# Fitting a minibinder to a helix and an acidic loop

How can a small protein grip a surface that is partly oily and partly charged? This site, on a carboxymuconolactone decarboxylase-like domain-containing protein from Arcobacteraceae, offers a helix rich in small and hydrophobic residues, followed by an acidic loop bearing a tryptophan. All structures and binding effects here are computed, not measured, and may be mistaken.

The target sequence, possibly one domain of the protein: MTGEDLKAVKALKEISEDSSLSKREKHLVGLAVTLTLGCTVCSTRRFTEALEDDISKKELIDLSDFVAITSAGVISRTALSSWDDNNDEICTDGTCSVS

The starting 94-residue minibinder: SKLSLRNLTVDQAVEVIRRLFDAFIDRYASQLSDDHKEALRRFRDIFQEMARENPEDLAYIVFWAAAFLAEFGRINGVSVTLRDAFRLLEEVLN

This is the structural model for those sequences.
């Protein structure tokens, strides 16, 4: 008995298959989510599954690059906001005062 | 001398981006394939052009470039964290 036999997993598969998203769209969305969240095992499996469903390696590399740049854009908004709330210069020794 | 992100000129931002990407490629060279390095040089050029075309957003673009290096590395199996990438940016600004 595998995890695929769990009632909840079967229900989730049925909901996914009833979606208006194409098989290609589901692969790209699923991979984008796992790459963003950083699940290496999940991403490796999804990459393999996408290749088996005739999504080209070039498309998956392009997707990975797109995830990198868009995820970085979100992170940068947070980093910039934090930088503006402190000083613009970087303390490089232990003598910086916080007061 | 020390650069401030709030007061970067376009030329300074372009140079910061160049130094950031080149330093990343050098520091992580043993973990980067030739294809990775070529891609990173192409993205360096893209971020530099973004800075030239968007002078009102230079700090954001420089932070975006640093975060991109971390995310690119993470996705491609390079042993780099977001902290490492921002520390590298700090080094370049000094």
């Amino acid at each position: 008995m595998t995890g695929e036999d769990l009632k909840a997993v079967k229900a989730l598969k049925e909901i996914s298959e009833d979606s208006s998203l194409s098989k290609r769209e589901k692969h790209l969305v699923g991979l984008a989510v796992t790459l963003t969240l950083g699940c290496t095992v999940c991403s490796t499996r999804r990459f393999t599954e996408a290749l088996e469903d005739d999504i080209s390696k070039k498309e998956l590399i392009d997707l990975s690059d797109f995830v990198a740049i868009t995820s970085a854009g979100v992170i940068s908004r947070t980093a910039l906001s934090s930088w503006d709330d402190n000083n613009d210069e970087i303390c490089t020794d232990g003598t910086c005062s916080v007061s | 001398s020390k650069l401030s992100l709030r007061n970067l000129t376009v030329d300074q931002a372009v140079e910061v981006i160049r130094r950031l990407f080149d330093a990343f490629i050098d520091r992580y060279a043993s973990q980067l394939s030739d294809d990775h390095k070529e891609a990173l040089r192409r993205f360096r050029d893209i971020f530099q052009e973004m800075a030239r075309e968007n002078p009102e957003d230079l700090a954001y673009i420089v932070f975006w470039a640093a975060a991109f290096l971390a995310e690119f590395g993470r996705i491609n199996g390079v042993s780099v964290t977001l902290r490492d990438a921002f520390r590298l940016l700090e080094e370049v600004l000094n």

Each variant is compared with its parent sequence, the best design so far. Residues belong to the binder unless marked as the target's.

## p.Leu93Val

What does a smaller side chain do here in helix 4? With p.Leu93Val, predicted binding is about the same, and the parent sequence stays. Neither leucine nor valine touches the target consistently. Glu90 loses its packing against target Ile90, apparently at little cost.

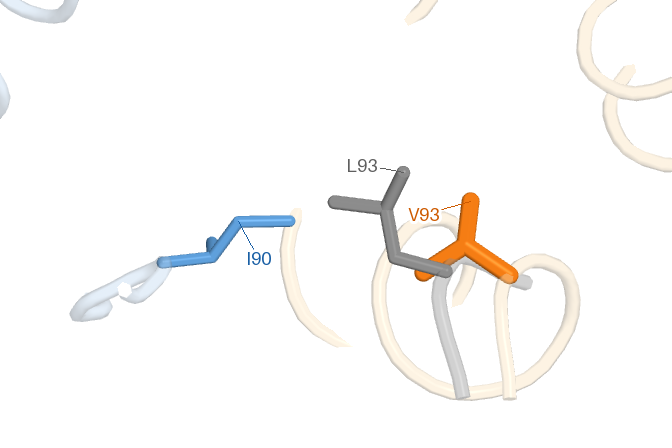
p.Leu93Val with target Ile90, showing the old side chain in gray, the new one in orange and the target in blue. Throughout, dashed lines are the polar contacts of just the one model drawn; the text counts only contacts that most of the models share.

## p.Ser4Lys, p.Leu5Phe, p.Glu71Met and p.Leu82Gly

What if the N-terminal loop changes along with helices 3 and 4? Together these mutations are predicted to diminish binding and are dropped. In the parent sequence, Leu5 rests on target Trp83 and Leu82 on target Ile75, while Glu71 hydrogen-bonds to target Ser71. Ser4 has no lasting contact. The variant cannot be placed reliably, but methionine probably forfeits the hydrogen bond, and glycine has no side chain to pack.

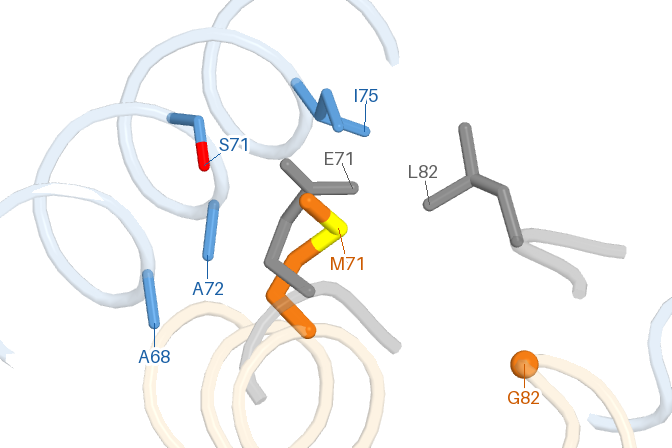
p.Glu71Met and p.Leu82Gly with target Ala68, Ser71, Ala72 and Ile75.

## p.Trp64Glu

Can an acid replace the tryptophan of helix 3? The modelled interface deteriorates with p.Trp64Glu, so tryptophan stays. Trp64 covers target Ile69, Ala72 and Gly73 and hydrogen-bonds to the backbone of that isoleucine. Glutamate yields no dependable binding geometry, plausibly because burying a charge against this nonpolar patch is costly.

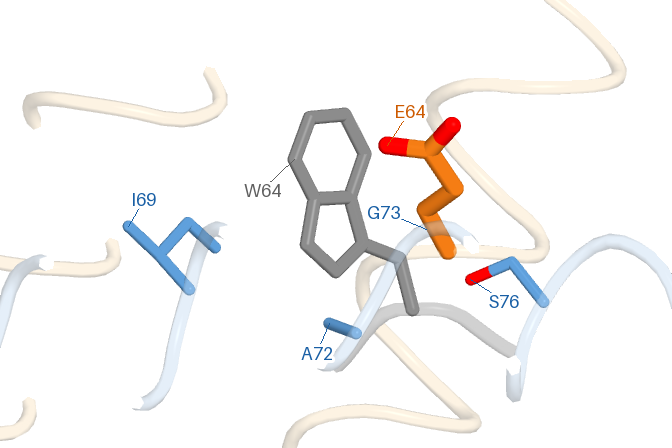
p.Trp64Glu with target Ile69, Ala72, Gly73 and Ser76.

## p.Trp64Leu

How does leucine fare there? The modelled interface holds steady with p.Trp64Leu, which is not retained. Leucine packs against target Ile69, Ala72 and Ser76. The tryptophan ring's hydrogen bond disappears, as does Tyr60's bond to the backbone of target Gly73, suggesting that hydrophobic cover matters more here than those bonds.

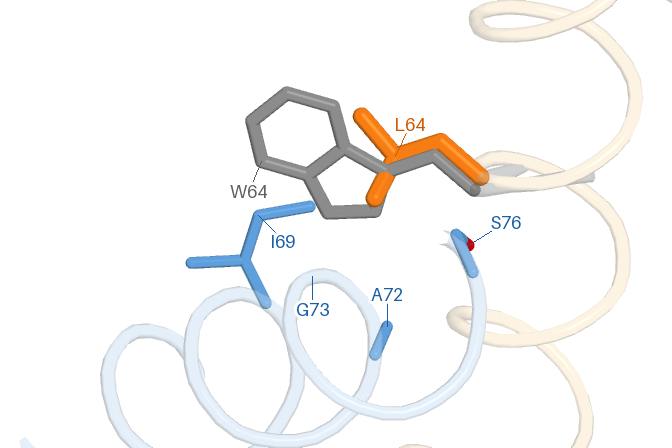
p.Trp64Leu with target Ile69, Ala72, Gly73 and Ser76.

## p.Leu5Glu, p.Ala59Pro, p.Phe63Arg and p.Ala67Arg

What follows from adding three charges and a proline? The set gives a predicted loss and is discarded. In the parent sequence, Leu5 and Phe63 meet target Trp83, Phe63 also covers target Ala79 and Leu80, and Ala67 fits against target Ala72 and Ile75. No convincing complex emerges for the variant. Charges probably suit these oily contacts poorly, and Pro59 may distort helix 3, but the effects cannot be separated.

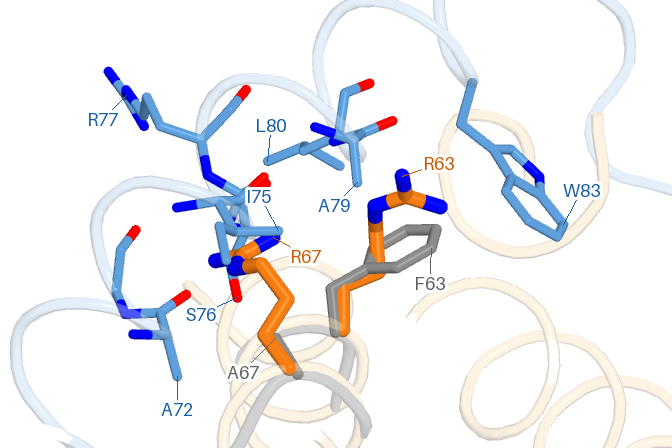
p.Phe63Arg and p.Ala67Arg laid onto the parent sequence's pose, with target Ala72, Ile75, Ala79, Leu80 and Trp83.

## p.Ala39Arg

What does a long, basic side chain do in helix 2? The modelled interface improves greatly with p.Ala39Arg, which enters the parent sequence. Alanine makes no stable contact, whereas arginine packs against target Ile61 and forms a salt bridge with target Asp65. Its reach and complementary charge likely extend the interface, outweighing Glu90's lost contact with target Ile90.

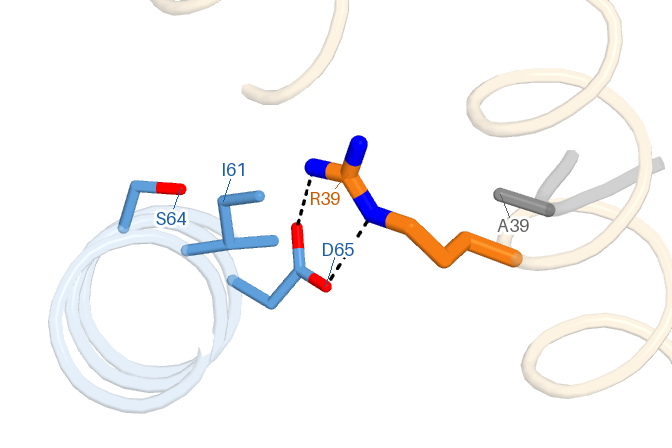
p.Ala39Arg with target Ile61, Ser64 and Asp65.

## p.Arg6Met, p.Trp64Leu, p.Glu71Leu and p.Phe72Asn

What if polar and nonpolar groups are redistributed? This combination brings a large predicted loss and is dropped. The binder shifts, with Met6 meeting target Leu80, Trp83 and Asp85, and Asn72 hydrogen-bonding to target Asp65. Leu71 keeps glutamate's packing but loses the bond to target Ser71, and the bonds from positions 60 and 64 to target Gly73 and Ile69 vanish. Since p.Trp64Leu alone is tolerated in the starting design, the other mutations, or their combination with it, are likelier causes.

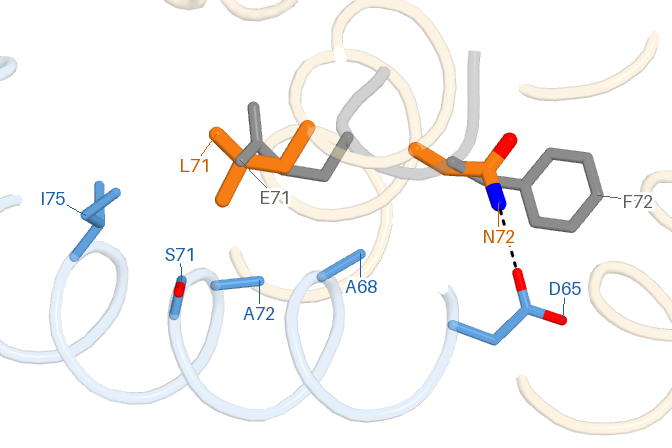
p.Glu71Leu and p.Phe72Asn with target Asp65, Ala68, Ser71, Ala72 and Ile75.

## p.Phe68Pro

Can proline stand in for phenylalanine within helix 3? The mutation p.Phe68Pro is predicted to diminish binding sharply and is rejected. Phe68 lies against target Ala68 and Ile69, while the variant's placement is uncertain. Proline removes the aromatic surface and cannot donate a helical backbone hydrogen bond, so it probably disturbs the main binding helix.

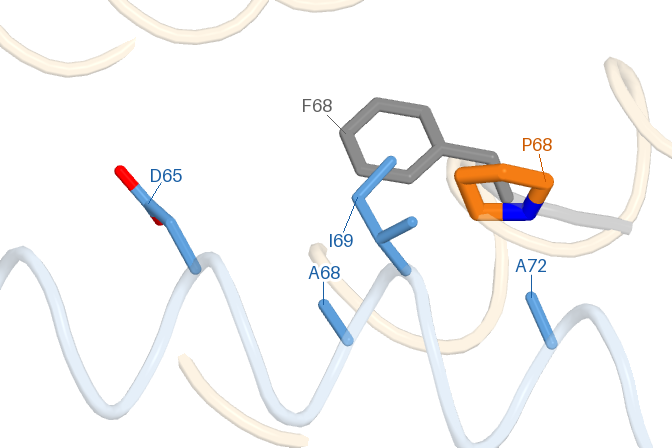
p.Phe68Pro with target Asp65, Ala68, Ile69 and Ala72.

## p.Glu56Asp

Does shortening an acidic loop residue matter? Predicted binding is essentially unchanged by p.Glu56Asp, and glutamate stays. The charge is conserved, and neither side chain keeps contact with the target.

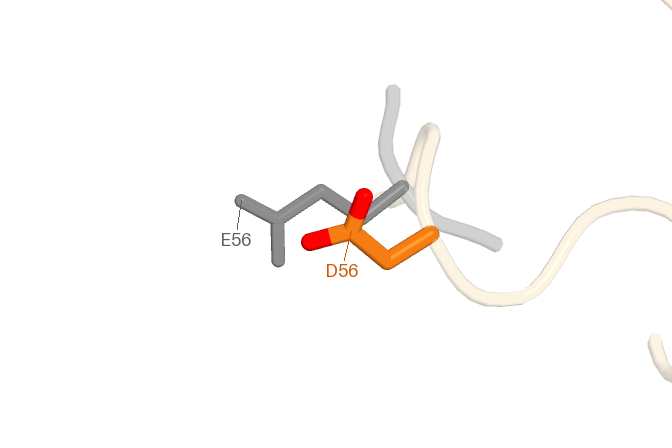
p.Glu56Asp, with no target residue near enough to draw.

## p.Arg6Phe, p.Glu56Asp, p.Glu71Val and p.Ile75Leu

How does a more hydrophobic face perform? With these mutations the modelled interface deteriorates, and none is kept. Phe6 packs against target Leu80 and Trp83, and Leu75 adds contact with target Leu35. Val71, however, retains only target Ala68, giving up target Ser71, Ala72 and Ile75. That retreat may explain the result, although this variant does not isolate it.

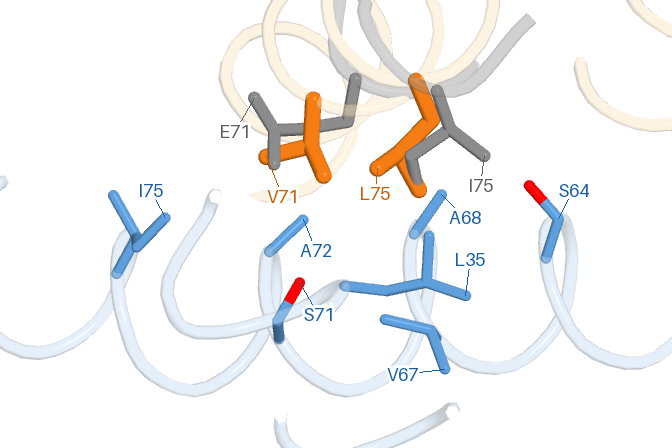
p.Glu71Val and p.Ile75Leu with target Leu35, Val67, Ala68, Ser71, Ala72 and Ile75.

## p.Trp64Met

Can a flexible side chain do the tryptophan's job? The mutation p.Trp64Met gives neither a clear predicted gain nor a loss, so Trp64 remains. Methionine covers target Ala72 and Gly73 but leaves target Ile69. With leucine tolerated and glutamate disfavored, the position appears to need hydrophobicity more than a particular shape.

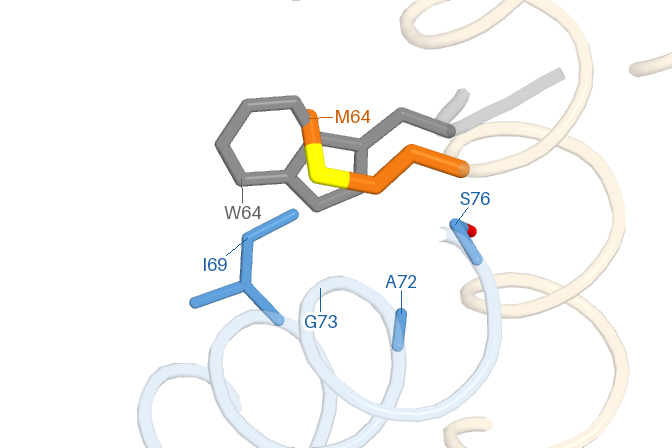
p.Trp64Met with target Ile69, Ala72, Gly73 and Ser76.

## p.Phe63Leu

What happens when this ring in helix 3 becomes a branched chain? The mutation p.Phe63Leu is predicted to boost binding and is carried forward. In this parent sequence, Phe63 only grazes target Ser76 and Leu80. The binder repositions so that Leu63 packs against target Ala79, Leu80 and Trp83, with a backbone hydrogen bond to target Ser76. Arg6 also bonds to the backbone of target Leu80. Phenylalanine makes contacts like leucine's in the starting design, so the advantage may depend on context.

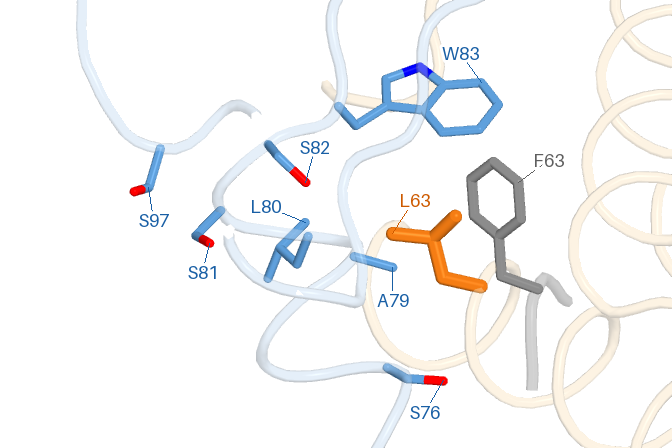
p.Phe63Leu with target Ser76, Ala79, Leu80 and Trp83.

## p.Arg74Tyr

Can tyrosine take over from arginine late in helix 3? A predicted loss follows p.Arg74Tyr, so arginine stays. Arg74 hydrogen-bonds to the backbone of target Leu35, whereas tyrosine touches target Gly38 and bonds to its backbone. This exchange does not clearly explain the result.

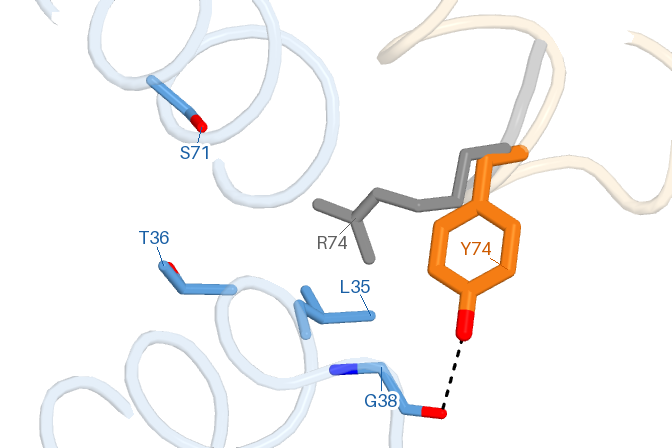
p.Arg74Tyr with target Leu35, Thr36, Gly38 and Ser71.

## p.Leu5Val

Does side-chain size matter in the N-terminal loop? The modelled interface is comparable with p.Leu5Val, and the parent sequence stands. Both residues touch target Trp83 and hydrogen-bond through their backbone to target Asp85, so either seems adequate.

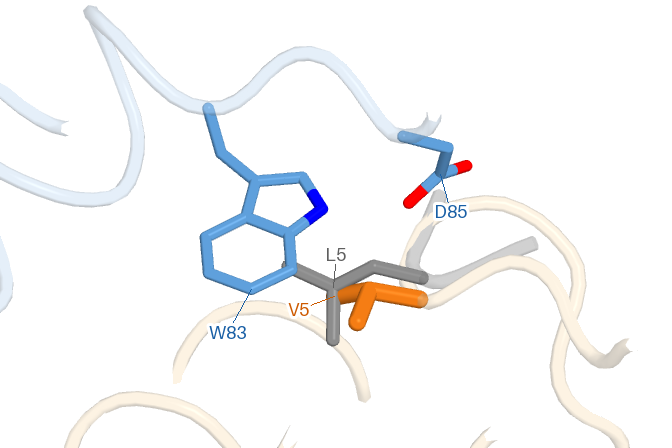
p.Leu5Val with target Trp83 and Asp85.

## p.Ala67Met, p.Phe68Leu, p.Phe86Trp and p.Glu90Arg

What comes of changing helices 3 and 4 together, including a charge reversal? The modelled interface improves, and all four mutations enter the parent sequence. Glu90 sits near the like charge of target Asp88. Arg90 instead forms a salt bridge with it and hydrogen-bonds to the backbone of target Asp84, Asp85 and Asn87.

Where Phe86 touches target Ala79 and Ile90, Trp86 meets target Ser82, Trp83 and Ile90 and bonds to the backbone of target Asn87. Met67 and Leu68 keep their predecessors' partners. A closer match to the acidic loop is a plausible explanation, though no single mutation can take the credit.

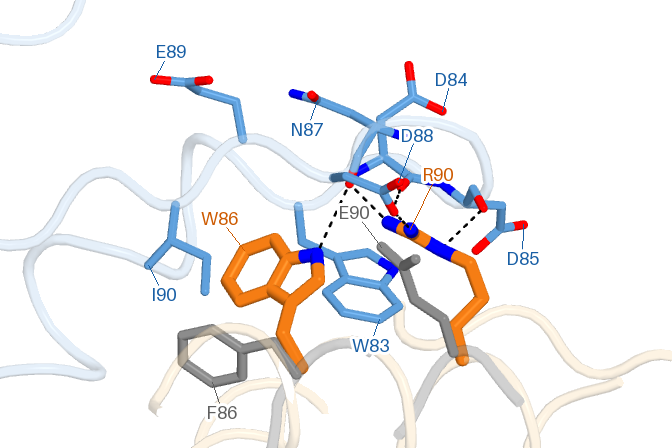
p.Glu90Arg and p.Phe86Trp with target Trp83, Asp84, Asp85, Asn87, Asp88 and Ile90.

## p.Phe43His, p.Met67Tyr, p.Glu71His and p.Arg83Leu

How do polar rings fare alongside the removal of an arginine? These mutations are predicted to diminish binding and are set aside. His43 loses phenylalanine's contact with target Ile69, and Tyr67 trades target Ala72 for target Ala79. His71 still bonds to target Ser71 but leaves target Ile75, while Leu83 lacks arginine's bond to the backbone of target Asp88. Several small costs may add up.

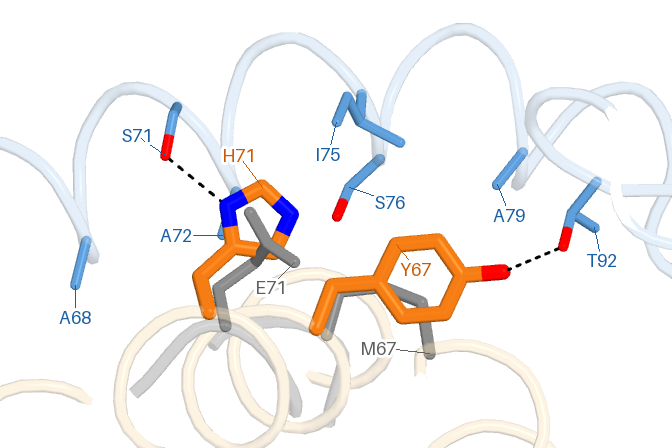
p.Glu71His and p.Met67Tyr with target Ala68, Ser71, Ala72, Ile75 and Ala79.

## p.Leu89Glu

What does an acid do at this position in helix 4? The modelled interface deteriorates severely with p.Leu89Glu, so leucine stays. Leu89 packs against target Trp83, while glutamate finds no steady partner. The binder shifts, and Arg6 loses its bonds to the backbone of target Leu80 and Trp83. Lost hydrophobic packing is a likely cause, perhaps compounded by repulsion from the acidic loop.

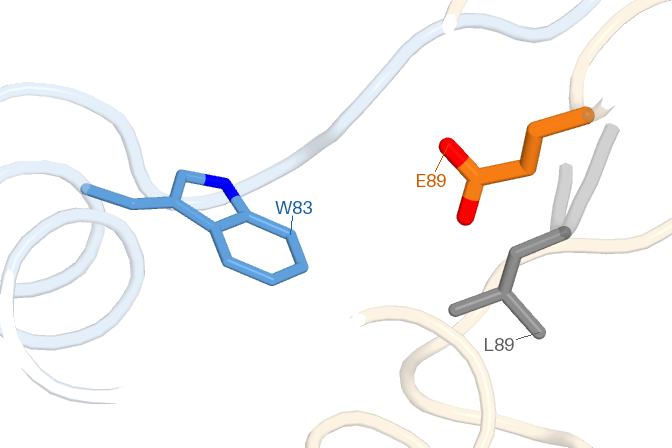
p.Leu89Glu with target Trp83.

## p.Met67Ala

What if position 67 returns to alanine? Predicted binding stays about level with p.Met67Ala, and methionine is retained. Both residues contact target Ala72 and Ile75. This suggests that the earlier four-mutation predicted gain owes little to Met67.

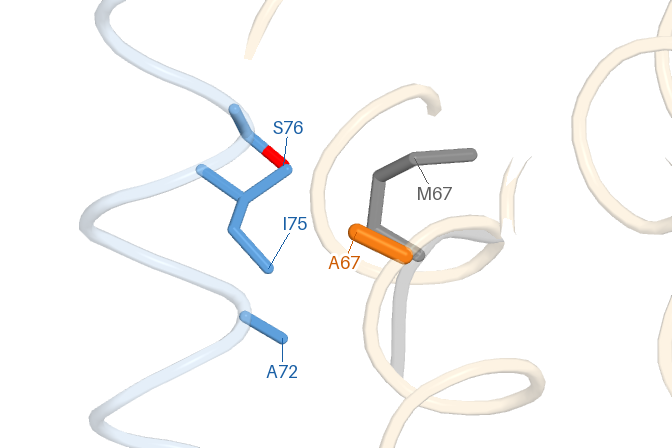
p.Met67Ala with target Ala72, Ile75 and Ser76.

## p.Leu89Lys

How does a positive charge fare at position 89? The mutation p.Leu89Lys gives a predicted loss and is not kept. Lysine also abandons target Trp83, and Arg6 again loses its bonds to the target backbone. Since both charges are disfavored, the position probably needs nonpolar packing, despite the acids nearby.

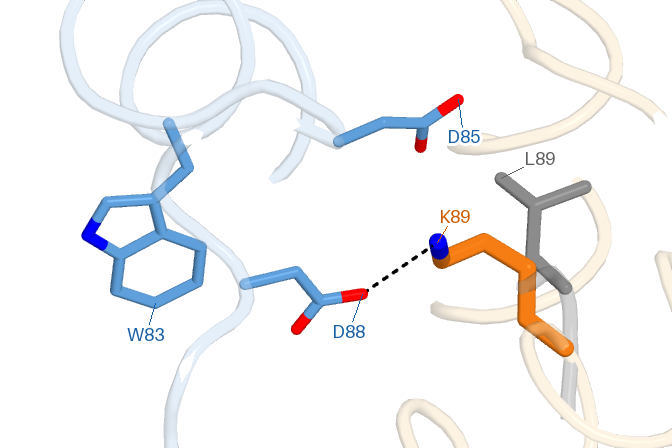
p.Leu89Lys with target Trp83, Asp85 and Asp88.

## What this target wants from a binder

The best design carries p.Ala39Arg, p.Phe63Leu, p.Ala67Met, p.Phe68Leu, p.Phe86Trp and p.Glu90Arg. It shows a large predicted gain over the start, with a confidently modelled interface.

Its sequence: SKLSLRNLTVDQAVEVIRRLFDAFIDRYASQLSDDHKERLRRFRDIFQEMARENPEDLAYIVLWAAMLLAEFGRINGVSVTLRDAWRLLREVLN

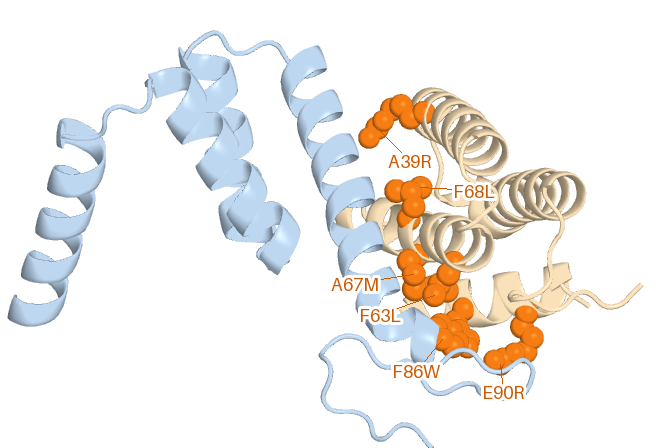
The final complex, with the target pale blue, the binder pale orange and side chains that differ from the start as orange spheres.

Along the target helix, the predictions favor a hydrophobic face built from Phe43, Phe47, Leu63, Trp64, Met67 and Leu68. Position 64 also accepts leucine or methionine, and position 67 accepts alanine. Hydrogen bonds from Tyr60, Glu71 and Arg74 border this face, although the case for Glu71 rests on combined mutations and Tyr60 is never varied.

At the acidic ends of the site, they favor arginine: Arg39 against target Asp65 and, with less direct evidence, Arg90 against target Asp88 and the loop backbone. Target Trp83 appears to want hydrophobic neighbors, with Leu89 the best supported and Trp86 alongside it.

The predictions disfavor acid at position 64, either charge at 89, tyrosine at 74 and proline within helix 3. Charge seems to help where it reaches a complementary partner while leaving the hydrophobic contacts intact.